# Side-chain recognition between a minibinder and a bacterial DUF309 protein

The starting design was a 68-residue minibinder whose three helices lay against a largely helical surface of its target, a bacterial DUF309 domain-containing protein. All structures and outcomes described here are computational predictions, untested by experiment.

Target sequence: MSVQPPFDPAAAHRWFSGDFFNRVWEYLEKNDRSCEDSEKMLSLAHASLAHWRLREDATPQNFSIGYWQVSRVYAVLGMAELAHRYGVLSLHAAENEPPFYRAYAHEAIARAAQVGGDDATRMEHLEKARALLDEIEDDEERALLEPDLSELAS

Starting binder sequence: MLKLKDMTLEEFNKGNKLYREALYKGVNLEEDISDDFSDEEKKILKVIVKFKGFSYLVYRYIERKENQ

Backbone model:
Amino acid sequence: MSVQPPFDPAAAHRWFSGDFFNRVWEYLEKNDRSCEDSEKMLSLAHASLAHWRLREDATPQNFSIGYWQVSRVYAVLGMAELAHRYGVLSLHAAENEPPFYRAYAHEAIARAAQVGGDDATRMEHLEKARALLDEIEDDEERALLEPDLSELAS
Amino acid sequence: MLKLKDMTLEEFNKGNKLYREALYKGVNLEEDISDDFSDEEKKILKVIVKFKGFSYLVYRYIERKENQ
């Protein structure tokens, strides 16, 4: 016999998909993450993604960014193979979406390659992201993407 | 029209709060932003709605801008 929660689960999924996504940010900016901080960051990123999967209104654009965040988390933790995996998942989610989303998926793959010391793959995907940047007409989208790509140029 | 380059962190946090409260109540801001919001709130919400899945990218952009 199921027990009904004392809250609306759909509302909770809508709230926590975004809330946990935003909380990951404070860990991504930390210079001296402890082991505990790293586990919290990883848990929050996956929990956010799980809430997106349980929302009936989630879109391919939402998943492209959710996978992108998980990829970024693995990249800052030095886990190049997992960062790459989630970058590829981001790209698949974005395949029929505007260039902004596809460019960020390529940014994730390039960053994963940078962590893994794979300069050829880094440059390949950086070039693809820059080509997509040129297709973006929205100045605000360009302004978000350009600094992230600049970080990958060296 | 409010652009990211002119948006303050205070405006972003206010808009983010309004958006999250609407999400909790099941209000769909994607289709139309109600006249119940002030003109200033509407301007902020249009930016938030545009970037709803990217709110922390917007936050990071504004934070970097303000930390120059």

The binder's first helix placed Arg20, Leu23 and Tyr24 along the target stretch from Ala11 to Asp19. Binder Phe51, Phe54, Tyr56 and Leu57 covered a hydrophobic surface that included target Trp25, Trp68, Phe100 and Leu144. Binder Lys50, Arg60 and Arg64 formed salt bridges with acidic target residues between Asp138 and Glu151.

Each step mutated the best design so far and was judged against it. Mutations were carried forward only where stated.

## Step 1. Leu4Lys/Lys50Tyr/Val58Trp

Against the target, the Leu4Lys/Lys50Tyr/Val58Trp variant was predicted to perform far worse than the starting design. Binder Leu4 had rested on target Glu140 and Leu144, binder Lys50 had paired with target Asp138 and Glu140, and binder Val58 had grazed Leu144. The variant could not be placed reliably. Lost packing, lost salt bridges and added bulk were all possible causes.

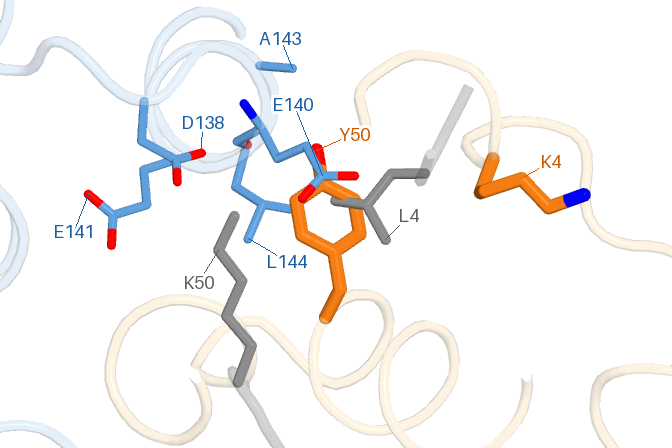
Lys50Tyr and Leu4Lys laid onto the earlier design's pose, with old side chains in gray, new ones in orange, and target residues including Asp138, Glu140 and Leu144 in blue. Each close-up shows one of several predicted models, with close polar atoms joined by dashes; a bond that most other predictions lack is treated as absent in the text.

## Step 2. Tyr56Glu/Arg60Phe

The predicted affinity conferred by Tyr56Glu/Arg60Phe trailed far behind that of the starting design. In the binder's third helix, Tyr56 had lain against target Trp25, Leu28 and Trp68, while Arg60 had bridged to target Asp148 and Glu151. No dependable binding mode remained, perhaps because a charge now faced a hydrophobic patch and a nonpolar ring faced an acidic one.

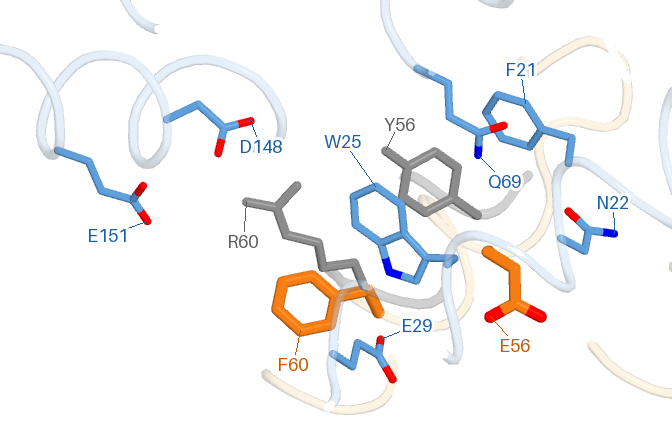
Tyr56Glu and Arg60Phe with target Trp25, Glu29, Asp148 and Glu151.

## Step 3. Ser55Thr

The modelled interface after Ser55Thr was plausibly less stable. At the start of the binder's third helix, threonine kept serine's hydrogen bond to target Asn22. Binder Leu57 also reached target Phe100, and binder Arg64 paired with target Asp148. These contacts did not explain the decline.

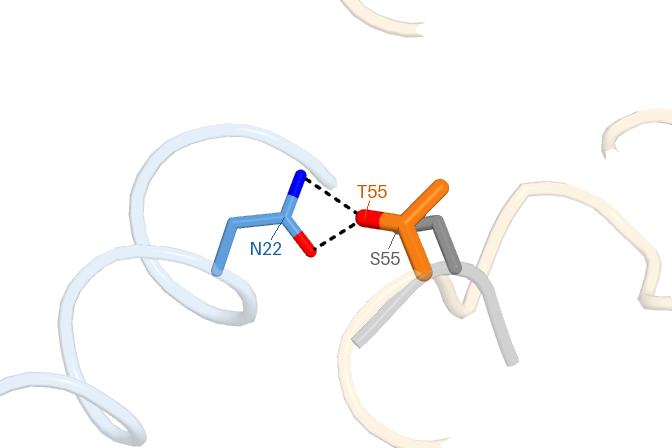
Ser55Thr beside target Asn22.

## Step 4. Glu63Asp

The Glu63Asp variant was predicted to perform worse than the starting design. Neither side chain made a lasting contact with the target. Aspartate generally suits helices less well than glutamate, so the cost may have arisen within the binder's third helix.

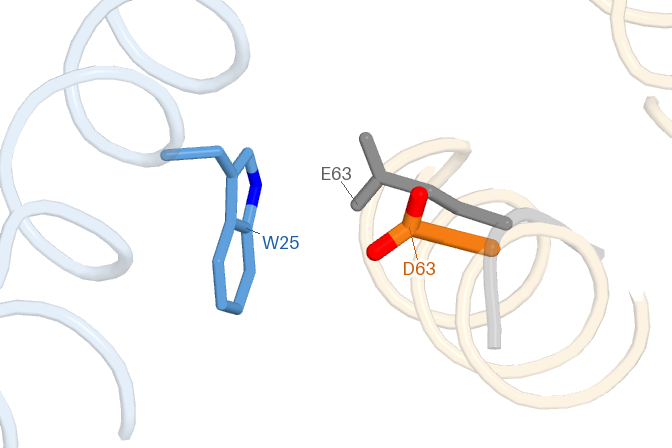
Glu63Asp shown with target Trp25.

## Step 5. Leu23Gln/Tyr56Trp

The computed affinity conferred by Leu23Gln/Tyr56Trp exceeded that of the starting design, and both mutations were carried forward. Binder Gln23 preserved the backbone hydrogen bond to target Arg14 and added a hydrogen bond to target Arg55, a partner well suited to an amide. Binder Trp56 met target Trp25, though at this stage without tyrosine's contacts to Leu28 and Trp68. Binder Arg64 lost its salt bridge to target Glu151. Either mutation could have supplied the gain.

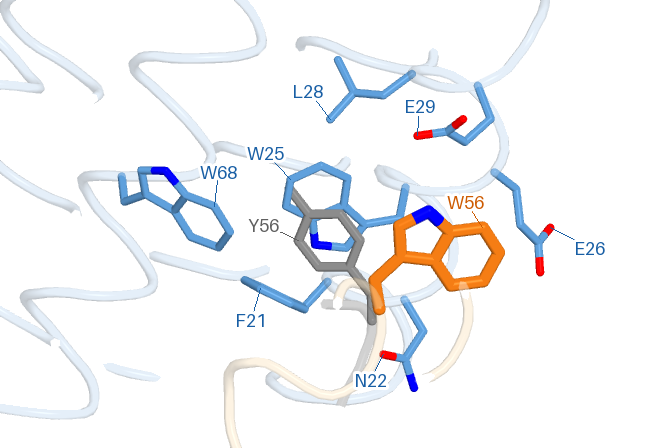
Tyr56Trp among target Trp25, Leu28, Glu29 and Trp68.

## Step 6. Tyr24Gln/Gly26Phe/Phe54Val

After Tyr24Gln/Gly26Phe/Phe54Val, the predicted interface was plausibly far less stable. Binder Tyr24 had covered target Ala11 and Trp15. In the binder's loops, Gly26 had brushed target Arg14, and Phe54 had nestled among target Ile65, Phe100, Tyr101 and Tyr104. No convincing complex emerged. Removing two interface rings was a likely cause, although replacing the flexible glycine may also have mattered.

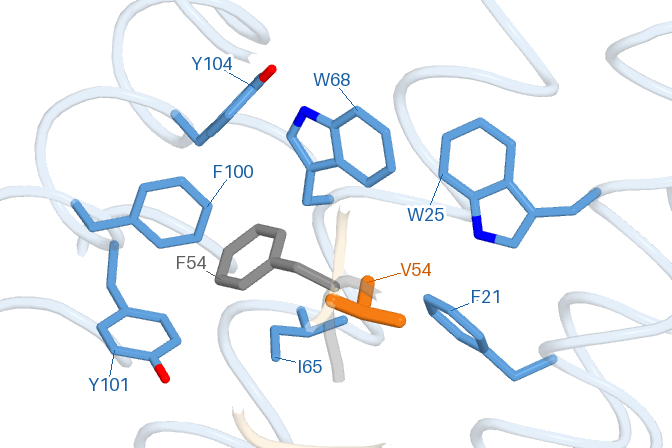
Phe54Val among target Ile65, Trp68, Phe100, Tyr101 and Tyr104.

## Step 7. Gly26Ile/Phe54Tyr

Against the target, the Gly26Ile/Phe54Tyr variant was predicted to perform far worse than the best design so far. The binder again had no well-defined placement. Tyrosine kept the ring of binder Phe54, but its hydroxyl may have been hard to bury in the target's aromatic cluster. Since this step and the previous one both also replaced binder Gly26, neither position could be blamed alone.

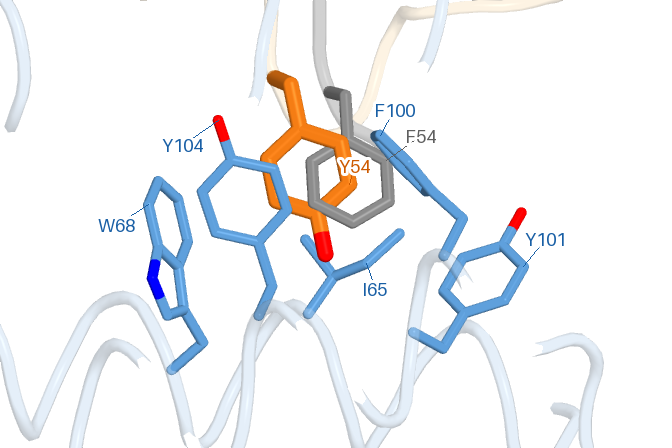
Phe54Tyr with target Ile65, Trp68, Phe100, Tyr101 and Tyr104.

## Step 8. Asn16Val/Ser55Thr/Leu57Pro

The predicted affinity conferred by Asn16Val/Ser55Thr/Leu57Pro exceeded that of the best design so far, and all three mutations were kept. Binder Val16, like asparagine, only skimmed target Asn22, while binder Thr55 hydrogen-bonded to target Trp25 as well as Asn22. Binder Pro57 held target Tyr104 and Leu144 but gave up Trp68. Elsewhere, binder Phe51 traded target Glu140 for Phe100, binder Phe54 left target Tyr101, and binder Tyr61 and Arg64 picked up target Ala143 and Pro147, respectively.

Proline is often tolerated in a helix's first turn and may have stiffened this one. Because Ser55Thr alone had been unfavorable, the gain presumably depended on the other mutations or on its new surroundings.

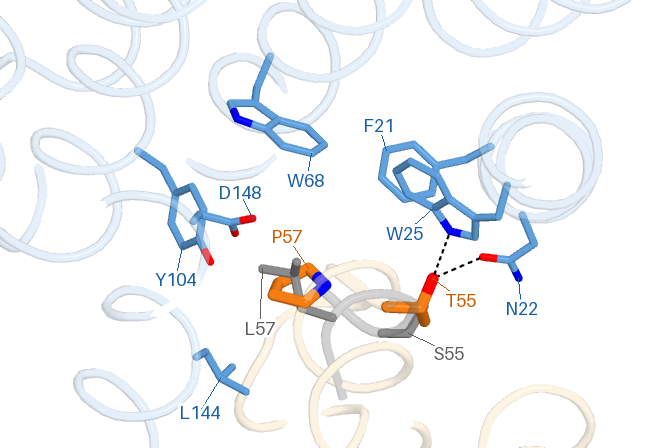
Leu57Pro and Ser55Thr with target Asn22, Trp25, Trp68, Tyr104 and Leu144.

## Step 9. Phe51Leu

The modelled interface after Phe51Leu was plausibly less stable. From the binder's second helix, phenylalanine had spanned target Phe100, Glu141 and Leu144, whereas leucine reached only Leu144. New packing between binder Val58 and that same target leucine apparently could not make up for the broad ring.

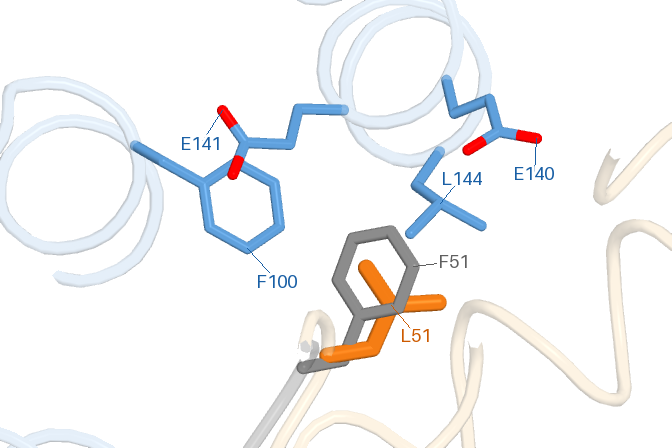
Phe51Leu beside target Phe100, Glu140, Glu141 and Leu144.

## Step 10. Tyr59Lys

The Tyr59Lys variant was predicted to perform on par with the best design so far and was not retained. In the binder's third helix, tyrosine had leaned on target Glu29. Lysine formed a salt bridge with that glutamate and lay against target Trp25. The exchange may have been even because charged groups must shed water to pair.

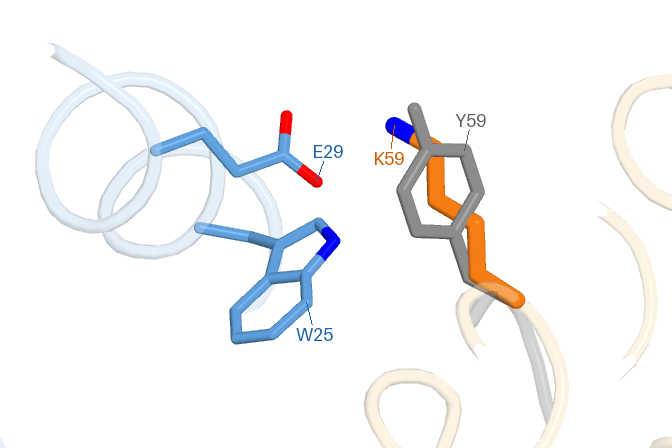
Tyr59Lys beside target Trp25 and Glu29.

## Step 11. Phe51Ile

The computed affinity conferred by Phe51Ile trailed that of the best design so far. Isoleucine sustained none of the ring's contacts with target Phe100, Glu141 and Leu144. Binder Val58 gained target Leu144, but binder Thr55 lost its bond to target Trp25, and binder Arg64 lost its intermittent salt bridge to target Glu151. Together with Phe51Leu, this suggested that the site needed a ring's reach as well as hydrophobicity.

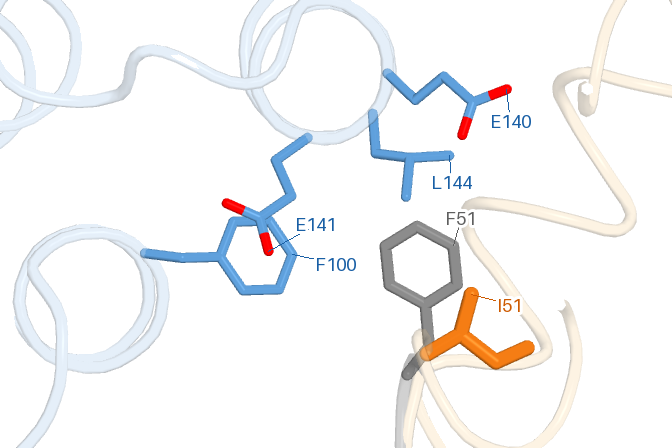
Phe51Ile with target Phe100, Glu140, Glu141 and Leu144.

## Step 12. Glu21Asp/Tyr61His

After Glu21Asp/Tyr61His, the predicted interface was plausibly less stable. Binder residue 21 only grazed target Trp15 in either form. Binder His61 kept target Leu144 but lacked tyrosine's contact with Ala143, and binder Thr55, Trp56 and Pro57 let go of target Trp25, Glu29 and Tyr104, respectively. The smaller ring may have loosened the third helix's fit, or aspartate may have weakened the first helix.

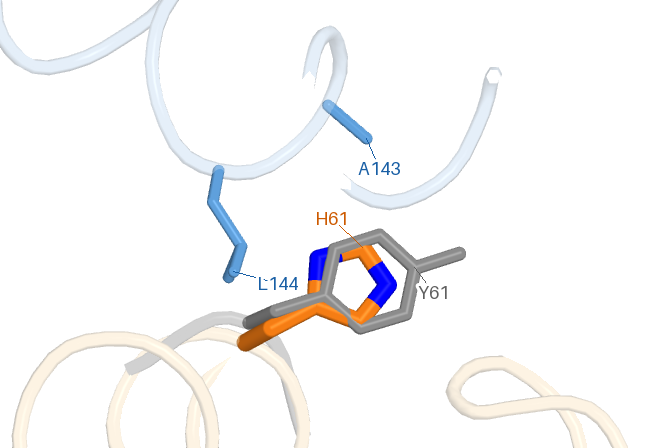
Tyr61His beside target Ala143 and Leu144.

## Step 13. Trp56Met

Against the target, the Trp56Met variant was predicted to perform worse than the best design so far. By now binder Trp56 covered target Trp25, Leu28, Glu29 and Trp68, of which methionine retained Trp25 and Glu29. Binder Thr55 and Arg64 also lost contacts, while binder Lys52, Phe54 and Val58 gained some. A slender, flexible chain probably filled this patch less well than a flat indole.

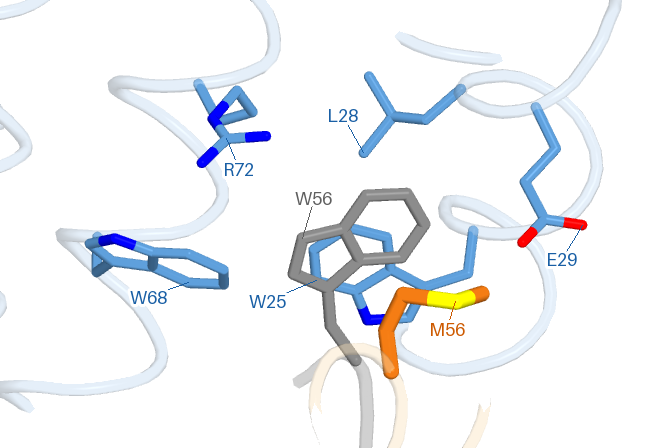
Trp56Met among target Trp25, Leu28, Glu29 and Trp68.

## Step 14. Tyr59His

The predicted affinity conferred by Tyr59His roughly equalled that of the best design so far, and tyrosine stayed. Histidine rested on target Trp25 instead of Glu29. Binder Val58 and Arg60 gained contacts with target Leu144, while binder Phe51, Thr55 and Trp56 shed some of theirs. As with lysine, the result pointed to a tolerant position.

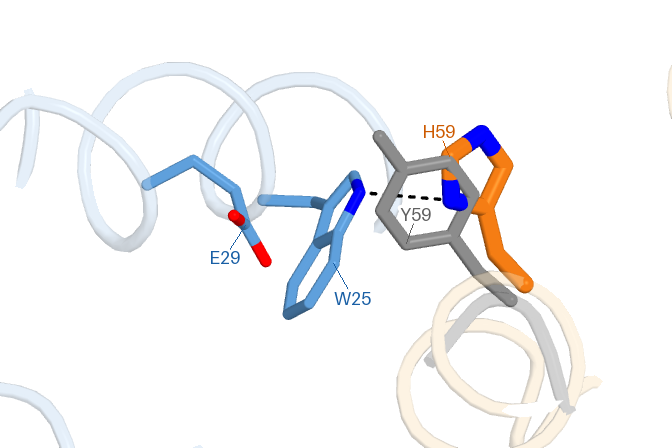
Tyr59His with target Trp25 and Glu29.

## Step 15. Leu4His/Gln23Arg/Tyr24Trp

The modelled interface after Leu4His/Gln23Arg/Tyr24Trp was plausibly far less stable. No trustworthy arrangement of the complex was found. Replacing binder Gln23 would have brought a positive charge near target Arg14 and Arg55. Binder Trp24 might also have crowded target Ala11 and Trp15, and binder His4 might have suited target Leu144 less well than leucine had. These effects could not be separated.

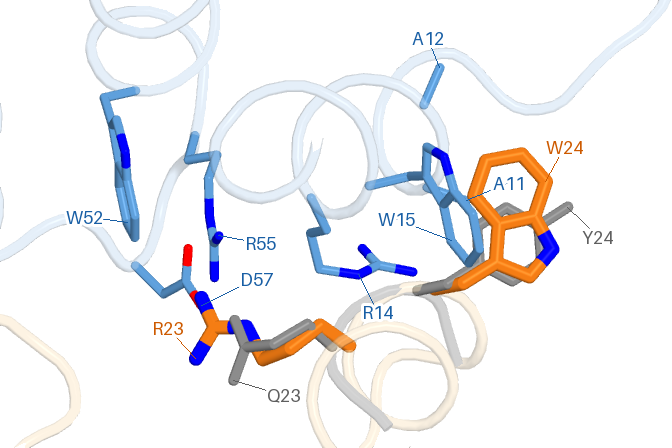
Tyr24Trp and Gln23Arg laid onto the earlier design's pose, with target Ala11, Arg14, Trp15 and Arg55.

## Step 16. Tyr24His

The Tyr24His variant was predicted to perform worse than the best design so far. Histidine preserved the packing against target Ala11 and Trp15 and the backbone hydrogen bond to target Arg14. Binder Pro57 and Val58 even gained target Trp68 and Leu144, respectively. The contacts thus left the decline unexplained, although a smaller, more polar ring may have buried less hydrophobic surface.

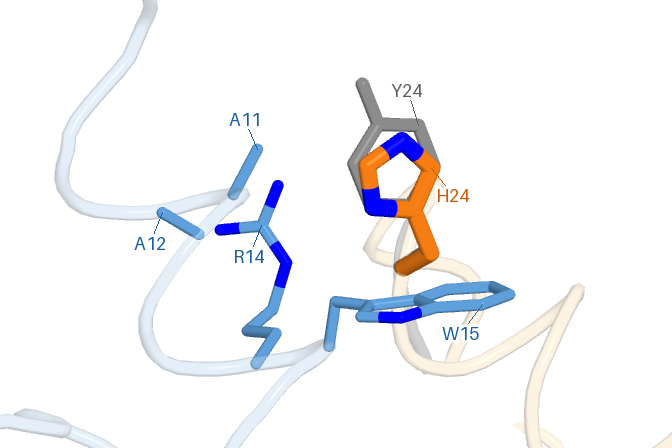
Tyr24His beside target Ala11, Ala12, Arg14 and Trp15.

## Step 17. Arg20Ile

The computed affinity conferred by Arg20Ile exceeded that of the best design so far, and the mutation was carried forward. In the binder's first helix, isoleucine gave up arginine's salt bridge to target Asp19, kept the packing against Trp15 and Asp19, and added Gly18. Binder Val16 and Thr55 settled against target Asn22, and binder Gln23 against target Arg14, while binder Arg64 lost target Glu151.

A helical glycine leaves a shallow hollow. Covering it with a compact hydrophobic group was probably worth more here than the ion pair.

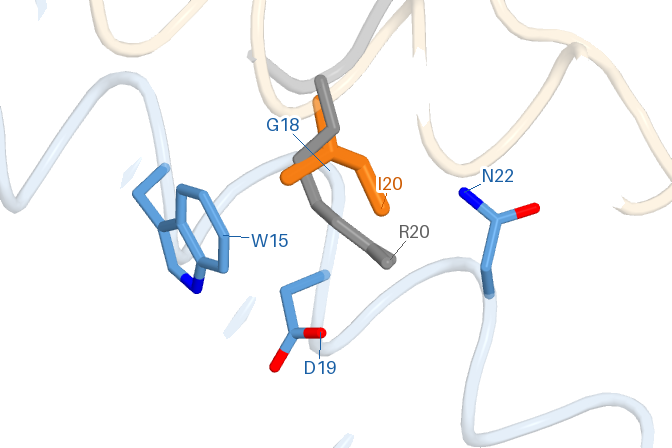
Arg20Ile with target Trp15, Gly18, Asp19 and Asn22.

## Step 18. Val16Ile/Pro57Ala/Arg64Phe

After Val16Ile/Pro57Ala/Arg64Phe, the predicted interface was plausibly far less stable. Binder Ile16 still met target Asn22, but binder Ala57 lost target Tyr104 and kept only Leu144. Binder Phe64 found no steady partner where arginine had touched target Pro147, and binder Thr55 lost its bond to target Trp25. The losses clustered along the third helix, suggesting a poorer fit there without singling out one mutation.

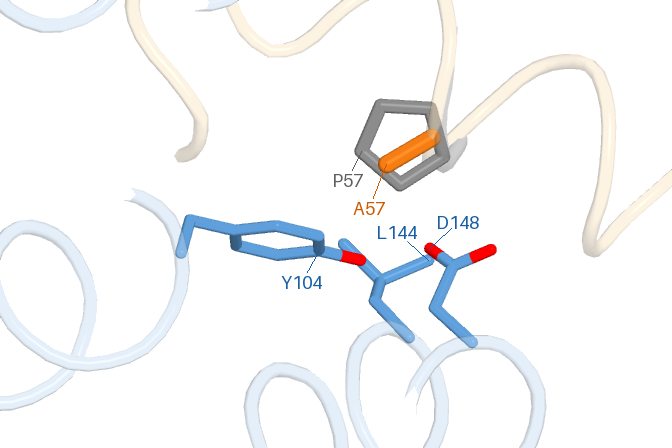
Pro57Ala beside target Tyr104, Leu144 and Asp148.

## The resulting design

The best design overall came from step 17 and carried Asn16Val/Arg20Ile/Leu23Gln/Ser55Thr/Tyr56Trp/Leu57Pro. It was predicted to perform far better than the starting design, and its interface was modelled with confidence.

Final binder sequence: MLKLKDMTLEEFNKGVKLYIEAQYKGVNLEEDISDDFSDEEKKILKVIVKFKGFTWPVYRYIERKENQ

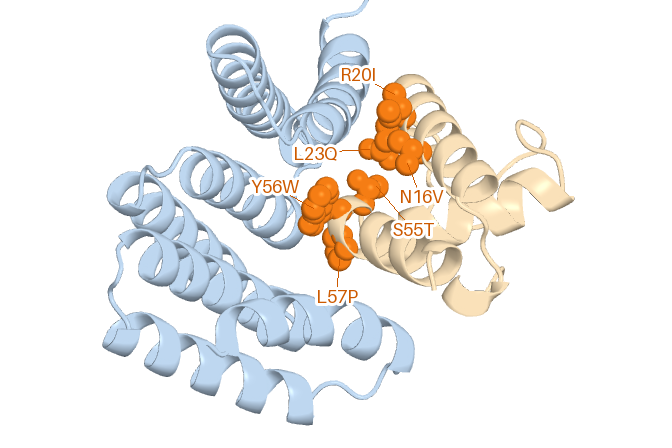
The whole final complex, with the target in pale blue, the binder in pale orange, and side chains that differ from the start as orange spheres.

## What the target wants from a binder

The predictions favored broad aromatic side chains over the target's hydrophobic surfaces: binder Tyr24 on target Ala11 and Trp15, binder Phe51 on target Phe100 and Leu144, and binder Trp56 on target Trp25, Leu28 and Trp68. Each outperformed the smaller replacements tested singly. They also favored compact, nonpolar isoleucine over arginine at binder position 20, facing target Gly18.

Support for other binder positions came from combined mutations. The favored set had a neutral hydrogen-bonding Gln23 facing target Arg55, a hydroxyl-bearing Thr55 accompanied by Val16 and Pro57, and Phe54 in the target's aromatic cluster. It retained binder Leu4 and Tyr61 against target Leu144, and the positive charges of binder Lys50 and Arg60 beside the target's acidic residues. Binder position 59 accepted tyrosine, lysine or histidine about equally.

The predictions argued against shrinking the rings at binder positions 24, 51 and 56, shortening Glu63 to aspartate, or adding Thr55 alone to the starting design. Less conclusively, they disfavored an acid at position 56, a positive charge at 23, and substitutions at the loop residues Gly26 and Phe54.